A binder for this site on SH3 domain-binding glutamic acid-rich-like protein 1 faced a mixed chemical problem. Aromatic and aliphatic side chains lay among lysines and arginines, beside a loop with exposed backbone, so the greasy surface had to be covered without stranding polar groups.

The target sequence: MVIRVYIASSSGSTAFWKRKNKEVFEDRKSDSDMTKLYPMSQSGKIKKKQQDVLGFLEANKIGFEEKDIAANEENRKWMRENVPENNRPATGYPLPPQIFNESQYRGDYDAFFEARENNAVYAFLGLTAPPGSKEAEAQAKQQA

The starting design, an 81-residue helical minibinder: SIEEEFEILERMIREEMRKNGYSDELIERIIREGRRGKVTPFEMLENEIISANLAEDKKIFKIMVKLYLEFREVMERRAQQ

In silico complex, binder last:
């Protein structure tokens, strides 16, 4: 089983946002005001959420693949088509990170965070918790 | 209050999107879905901008950036009151 995490890299960075803003807002009085849109607080929170998910997978030696949606149209289309309709916006794209086990949708950051708070991350990912882990112990208590 | 701020933002969204020819059905879906996830009004707008950029939807992107700038000015005026 391969965990796949759809993420947006920072490759569309400050230069991209400056260019995009100039395309949209010609004849702005001050470029400094337009620069304050980038980076936005939500862009920083998305980056942190992506790092939290990937860092957890790395720390627990869980095999995964990153799928970048910022520079790869095929990954963007696949993610949008495979995130359940209830989790897709009316317009635009679902915000990263989005987590899959193979092609099966597992959830977004909020679902991951909740699973971690409940010592149920392996179950959330559709994986078996390692023997001796806190999650394996919590599962044993639930069955008792 | 946060609810008063959302009332202001939602009114601004409806006005701007109607001006740009969007249906009330789509507008109300955007508002409903944008409030999901327990966000502030500013966070909702930021998410809409990021989502529109990922979709490469220049029209929605332009609308949401304009709304962000205008809403910020409205909130600053209310804070100085």
């Amino acid at each position: 089983m391969v965990i796949r995490v759809y993420i947006a890299s920072s490759s569309g960075s400050t230069a991209f946002w400056k260019r995009k803003n100039k395309e949209v807002f010609e004849d702005r009085k001050s470029d400094s005001d337009m620069t304050k849109l980038y980076p936005m607080s939500q862009s920083g929170k998305i980056k942190k959420k992506q790092q939290d998910v990937l860092g957890f997978l790395e720390a627990n030696k869980i095999g995964f693949e990153e799928k970048d949606i910022a520079a790869n149209e095929e990954n963007r289309k696949w993610m949008r088509e495979n995130v359940p309709e209830n989790n897709r916006p009316a317009t635009g794209y679902p915000l990263p990170p989005q987590i899959f086990n193979e092609s099966q949708y597992r959830g977004d950051y909020d679902a991951f965070f909740e699973a971690r708070e409940n010592n149920a991350v392996y179950a959330f990912l559709g994986l078996t918790a390692p023997p001796g882990s806190k999650e394996a112990e919590a599962q044993a208590k639930q069955q008792a | 209050s946060i609810e008063e701020e959302f009332e202001i933002l939602e009114r601004m969204i409806r006005e701007e999107m109607r001006k740009n020819g969007y249906s009330d059905e789509l507008i109300e879906r955007i508002i409903r879905e944008g409030r999901r996830g327990k966000v502030t009004p500013f966070e909702m707008l930021e998410n809409e901008i990021i989502s529109a950029n990922l979709a490469e939807d220049k029209k929605i992107f332009k609308i949401m950036v304009k709304l962000y700038l205008e809403f910020r000015e409205v909130m600053e005026r209310r804070a100085q009151q």

All structures and binding outcomes here were computed, not measured. Each variant was made by substitution in the incumbent, the best binder up to that point, and compared with it.

E48->I with N53->G yielded a tighter predicted binder. Both positions lay in binder helix 3. N53 had rested against target F16 and W17, whereas glycine only grazed those rings and target K20. Position 48 had no lasting target contact in either form. Nearby, binder L54 gained contact with target F16 and R76, and binder S51 made a backbone-to-backbone hydrogen bond with target Y93, though binder I49 left target W17. Removing a polar side chain may have let the helix settle against the aromatic patch, but neither substitution was tested alone. Both were carried forward.

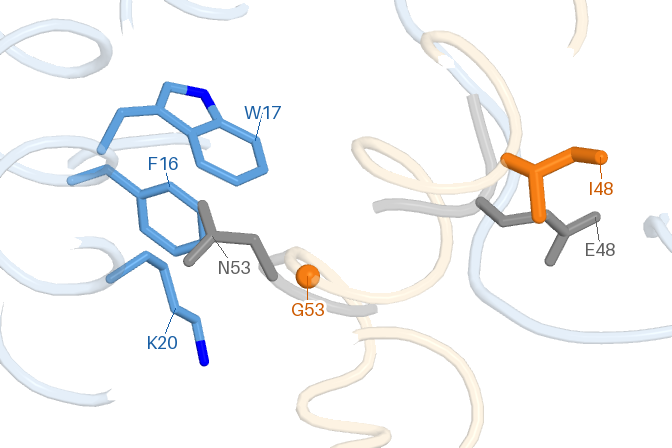
N53->G and E48->I, with old side chains in gray, new ones in orange, and target F16, W17 and K20 in blue. Throughout, dashed lines are the polar contacts of just the one model drawn; a bond that most other predictions lack is treated as absent in the text.

E33->Y with V65->M registered as a predicted regression from the incumbent. In binder helix 2, E33 had hydrogen-bonded to the backbone of target A90; tyrosine bonded instead to the backbone of target L95 and lay against target R88 and P89. In helix 4, methionine kept valine's contact with target L37 and added target F25. Both larger residues found partners, so the contacts did not readily explain the decline.

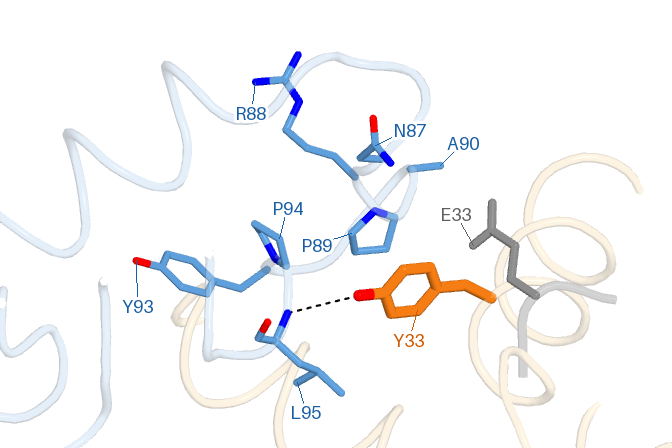
E33->Y beside target R88, P89, A90 and L95.

Next to the incumbent, the variant with V65->K and L69->P was predicted to bind worse. Lysine exchanged valine's contact with target L37 for target F25, M34 and Y38, with hydrogen bonds to target N21 and Y38. Proline gave up leucine's contact with target M34 and only brushed Y38, while binder E46 lost its bond to the target Q42 backbone. Strain from a proline in helix 4, or a charge among nonpolar groups, could have outweighed the new bonds.

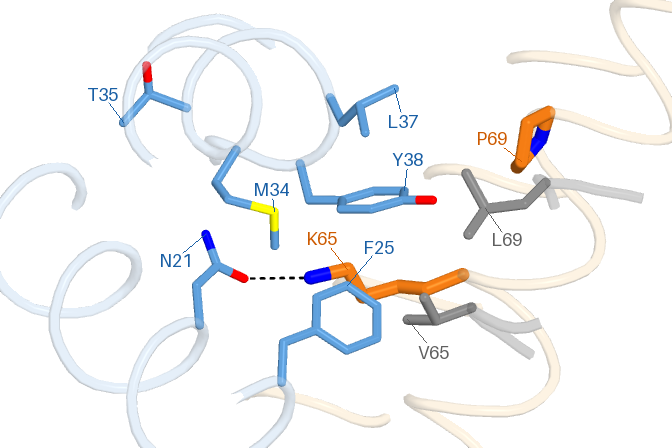
V65->K and L69->P with target N21, F25, M34, L37 and Y38.

Y68->L rendered the binder more potent at binding, according to the prediction. This helix 4 tyrosine had no steady partner, and leucine only skimmed target L37. More changed at a distance: binder I48 met target T91, binder S51 hydrogen-bonded to that threonine, and the binder A55 backbone bonded to target R80, while binder L26 and E33 lost packing against the target loop. The smaller side chain perhaps allowed the binder to seat differently. This variant became the incumbent.

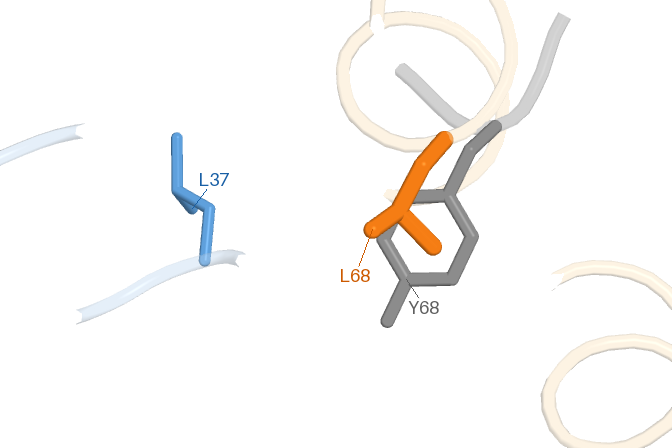
Y68->L beside target L37.

The short version for A52->L was that binding was expected to worsen. In helix 3, leucine turned alanine's glancing contact with target T91 into real packing. However, the three contacts just gained by binder I48, S51 and A55 disappeared, while binder E33 settled against target P89 and A90. The leucine may have competed with its neighbors for room in this background, and the incumbent stood.

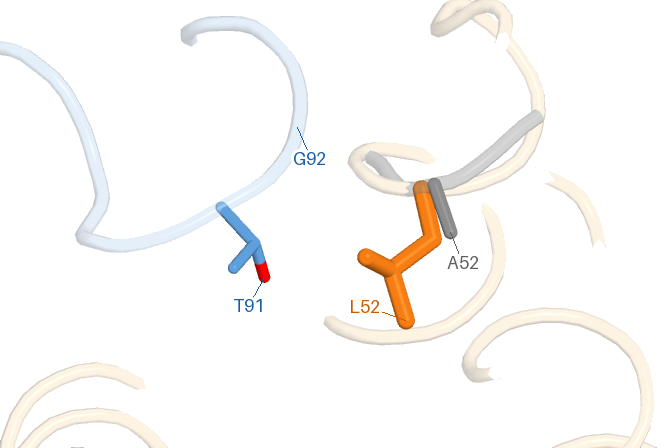
A52->L with target T91 and G92.

E43->R with L69->H yielded a far looser binder in the prediction. In helix 3, E43 had lain against target Q42 and formed a salt bridge with target K45, whereas binder L69 had no persistent partner. The variant could not be placed reliably on the target. Arginine facing lysine suggested charge repulsion, although the histidine's share was unknown.

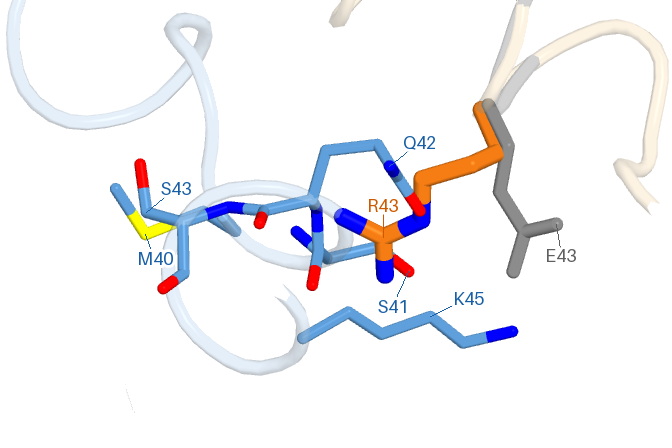
E43->R laid onto the earlier design's pose, near target Q42 and K45.

K62->I with R72->F came out as a large computed regression. Both sat in helix 4, where K62 had touched target V24 and R72 had made no regular contact. No trustworthy bound arrangement emerged. Replacing two charges with greasy groups might have disturbed the binder's own surface, but the sparse original contacts did not explain so large a loss.

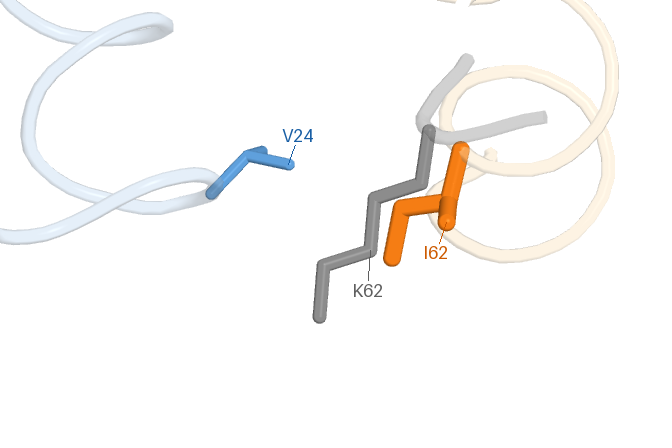
K62->I beside target V24.

Compared with the incumbent, the variant with E33->Q and E46->D bound worse in the model. Glutamine preserved the hydrogen bond to the target A90 backbone. Aspartate, in helix 3, still touched target Q42 but lost glutamate's bond to its backbone and the contact with target P39. The binder shifted, and its E43 and N47 also let go of target Q42. Aspartate is one methylene shorter than glutamate, so insufficient reach was a plausible cause, though not an isolated one.

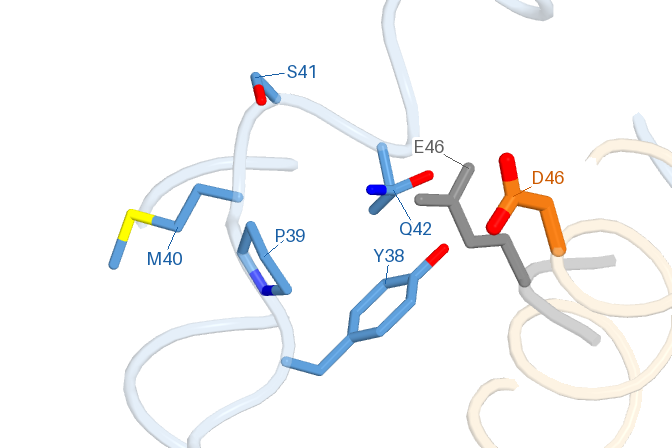
E46->D with target P39, M40, S41 and Q42.

A52->L with I60->A made the binder far more potent in predicted binding. Leucine again lay firmly against target T91, but this time the contacts of binder I48, S51 and A55 survived. Position 60, in helix 4, did not engage the target as either residue. Because A52->L alone had hurt the same incumbent, I60->A accounted for the reversal, perhaps by making room within the binder for leucine. Whether alanine would have helped alone was untested. Both substitutions were carried forward, showing that a substitution's value can depend on its company.

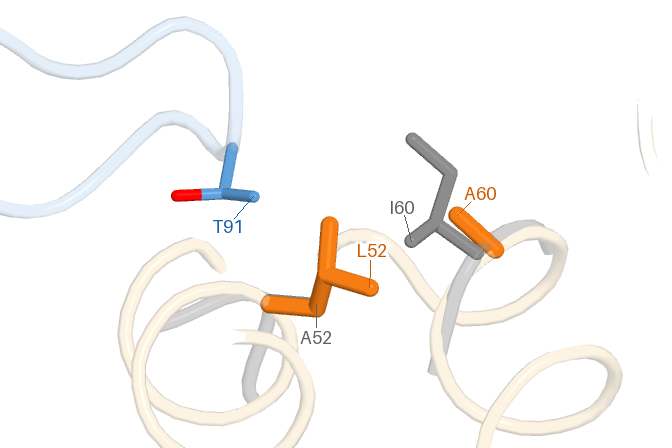
A52->L and I60->A with target T91.

For L69->D, the forecast in brief was much worse binding. Leucine had made only light contact with target L37, and aspartate held no steady contact. Across the interface, binder I30 lost target A90, and binder I48 and S51 lost target T91. Aspartate suits both helices and nonpolar neighbors poorly, which may have unsettled helix 4.

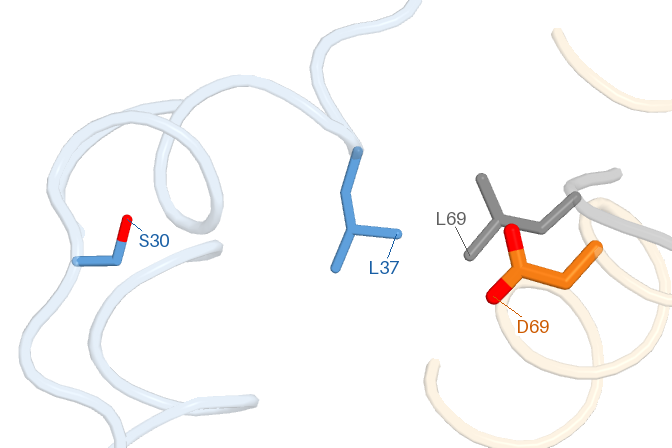
L69->D near target S30 and L37.

E43->R with E46->H gave a much weaker predicted binder. These helix 3 glutamates had supplied the salt bridge to target K45 and hydrogen bonds to target S41 and the Q42 backbone. The variant's position was too uncertain for new contacts to be read. Both variants containing R43 had now fared badly, consistent with a patch that preferred acidic partners, although each carried a second change.

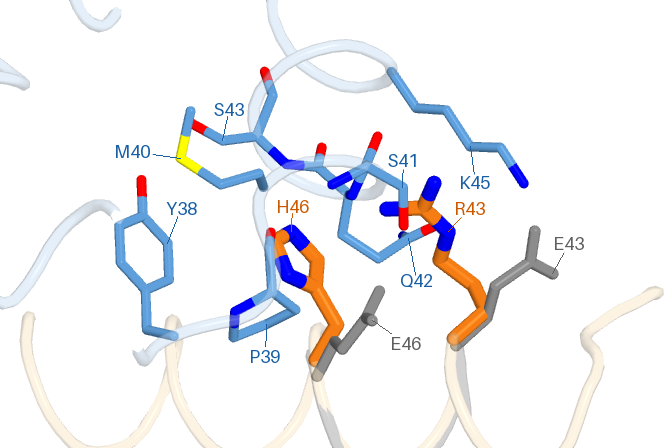
E46->H and E43->R overlaid on the earlier design's pose, with target S41, Q42 and K45.

R29->L with F61->P marked a steep predicted step back from the incumbent. In helix 2, R29 had bonded to the target R88 backbone and leaned on target A90; in helix 4, F61 had nestled against target W17, K20 and V24. No dependable complex was obtained. Leucine's side chain cannot donate a hydrogen bond, and proline both removes the aromatic ring and tends to break helices, so either could have been responsible.

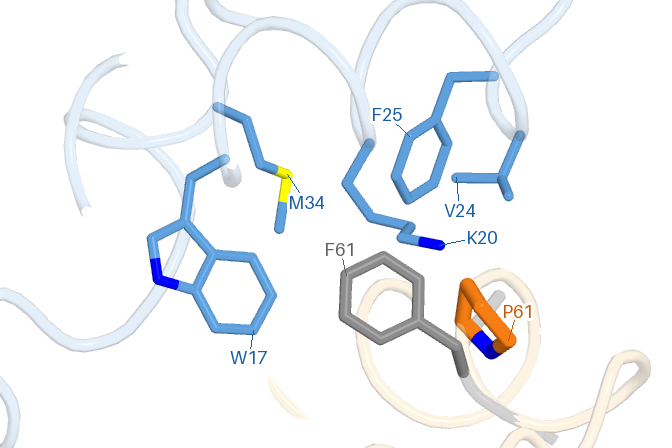
F61->P placed on the earlier design's pose, among target W17, K20 and V24.

Set against the incumbent, the K62->R variant was computed to bind far worse. Lysine had only skirted target V24 and F25, while arginine pressed against both and hydrogen-bonded to the V24 backbone. Yet binder I30, I48 and A55 lost their respective contacts with target A90, T91 and R80. A local gain on helix 4 apparently came at the expense of the fit elsewhere, even with the charge conserved.

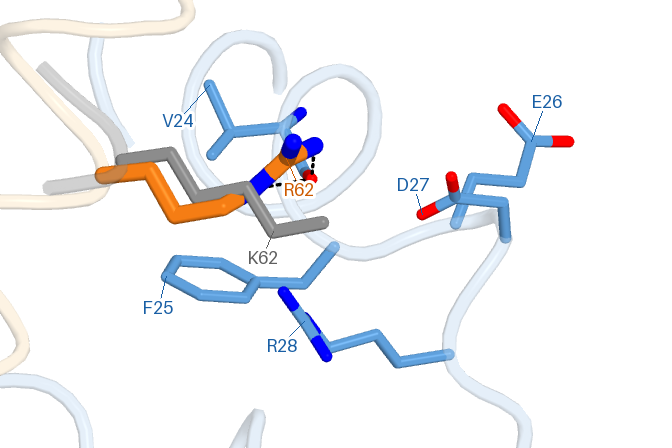
K62->R beside target V24, F25 and E26.

F61->W with L68->F left the binder much less potent in modelled binding. Tryptophan retained target K20 and V24 but traded target W17 for M34, and phenylalanine sat more fully against target L37 than leucine had. Binder I30, I48 and S51 lost contacts with target A90 and T91. Extra bulk on helix 4 may have altered the seating, though the two effects could not be separated.

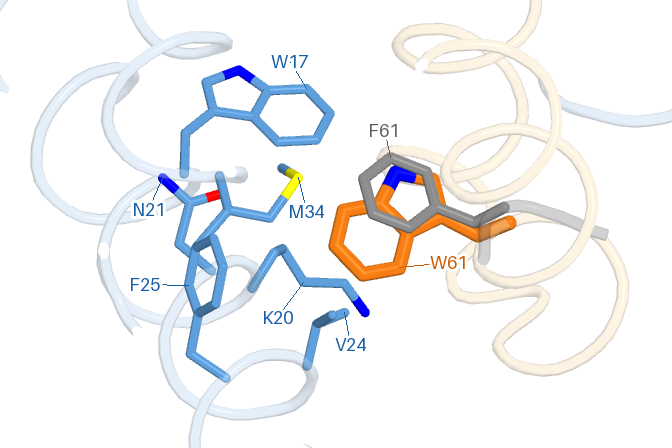
F61->W with target W17, K20, V24 and M34.

The short version for E43->Y was a prediction of far worse binding. Tyrosine still lay against target Q42 and K45, but a neutral ring could not keep the salt bridge. Contacts around target A90 and T91 also rearranged. As a single substitution, this offered the clearest evidence that binder position 43 probably needed its negative charge as well as its packing.

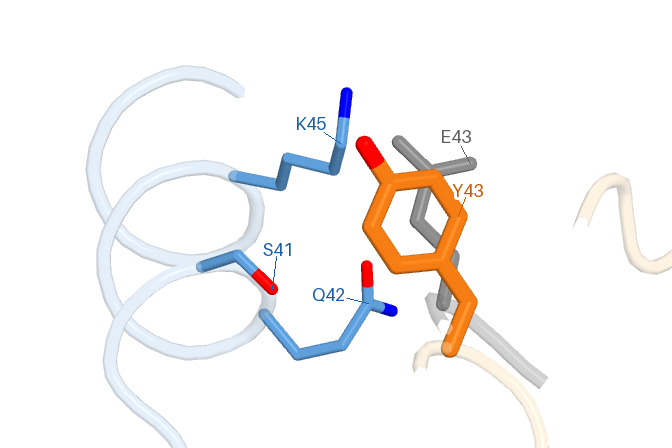
E43->Y with target S41, Q42 and K45.

I48->T with L68->W produced a binder expected to hold far more loosely. Threonine lost isoleucine's contact with target T91, and tryptophan, for all its size, merely grazed target K36 and L37. The hydrogen bonds from binder S51 to target T91 and binder A55 to target R80 also vanished. Reduced nonpolar surface at binder position 48 and renewed bulk at 68 were both reasonable suspects.

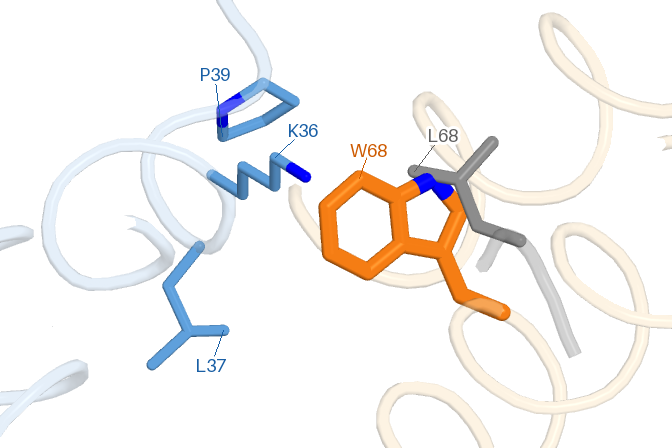
L68->W near target K36, L37 and P39.

E33->I registered as a major regression in predicted binding. Glutamate had tied helix 2 to the target A90 backbone, and the variant found no convincing placement. An isoleucine side chain cannot make that hydrogen bond, which suggested that this exposed backbone preferred a polar neighbor.

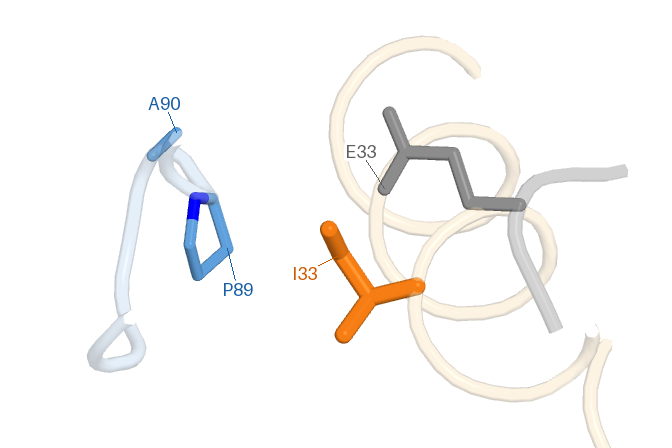
E33->I beside target P89 and A90.

Next to the incumbent, the I50->Y variant was predicted to bind much worse. From helix 3, isoleucine had fitted among target W17, Q42, I46 and L95. Tyrosine lost Q42 and reached target P96. Binder A55 parted from target R80 and G92, and binder E56 came near the like-charged target E73. The long, polar-tipped ring probably fitted this largely nonpolar pocket only by displacing the helix.

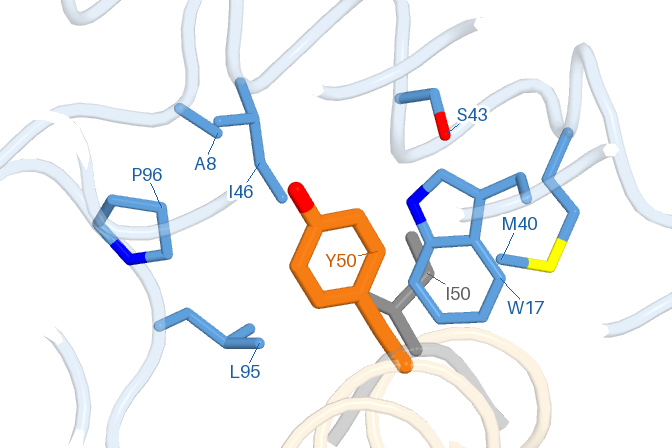
I50->Y among target W17, I46, L95 and P96.

K58->E with F61->Q rendered the binder far less potent in computed binding. In helix 4, K58 had lightly touched target E23, so glutamate risked repulsion there. Glutamine removed the ring that had covered target W17, K20 and V24. With no reliable model of the complex, both explanations remained inferences.

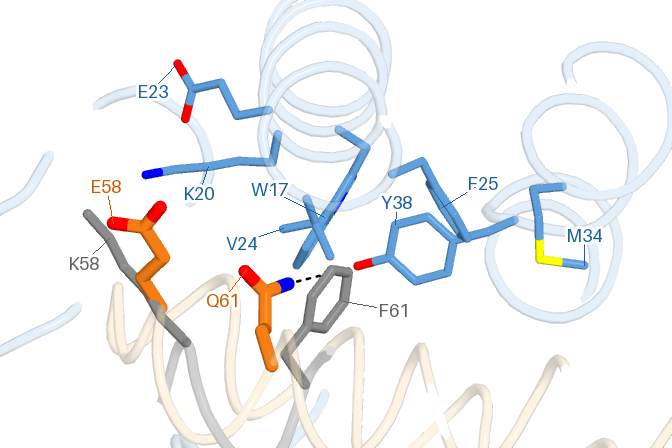
F61->Q and K58->E superimposed on the earlier design's pose, with target W17, K20, E23 and V24.

The best design overall carried E48->I, A52->L, N53->G, I60->A and Y68->L. It was predicted to bind far better than the start, with a confidently modelled interface.

Its sequence: SIEEEFEILERMIREEMRKNGYSDELIERIIREGRRGKVTPFEMLENIIISLGLAEDKKAFKIMVKLLLEFREVMERRAQQ

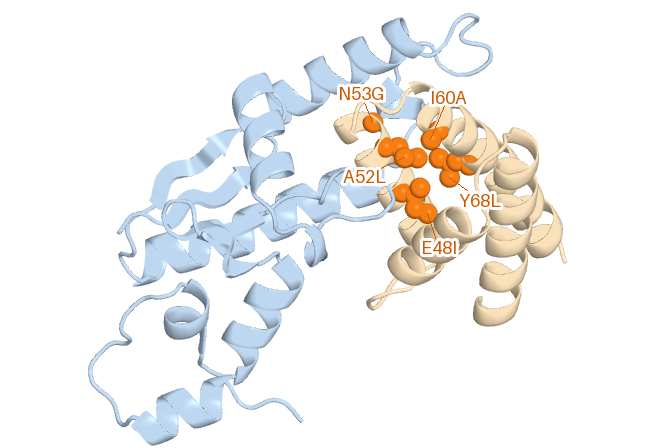
The whole final complex, with the target pale blue, the binder pale orange, and side chains that differ from the start as orange spheres.

The predictions favored an interface carried by binder helix 3. Its polar end suited glutamates at 43 and 46, facing target K45, S41 and Q42, with binder N47 also bonding to Q42. Its middle suited aliphatic side chains: I50 among target W17, I46 and L95, and L54 against target F16 and Y93, with glycine at binder position 53. Binder I48, S51 and L52 gathered around target T91, although leucine at 52 was favored only alongside alanine at 60. Beyond them, the binder A55 backbone bonded to target R80, and binder E56 paired with target K20 and R76.

On the flanks, the models favored polar R29 and E33 on the binder against the target loop's backbone, phenylalanine at 61 against target W17, K20 and V24, and modest nonpolar residues at binder positions 65, 68 and 69. They disfavored variants that removed the acidic anchors, enlarged binder positions 50, 61, 62 or 68, or put proline or aspartate into helix 4. Added local contacts were a poor guide by themselves, since they often accompanied a weaker predicted hold around target T91 and R80.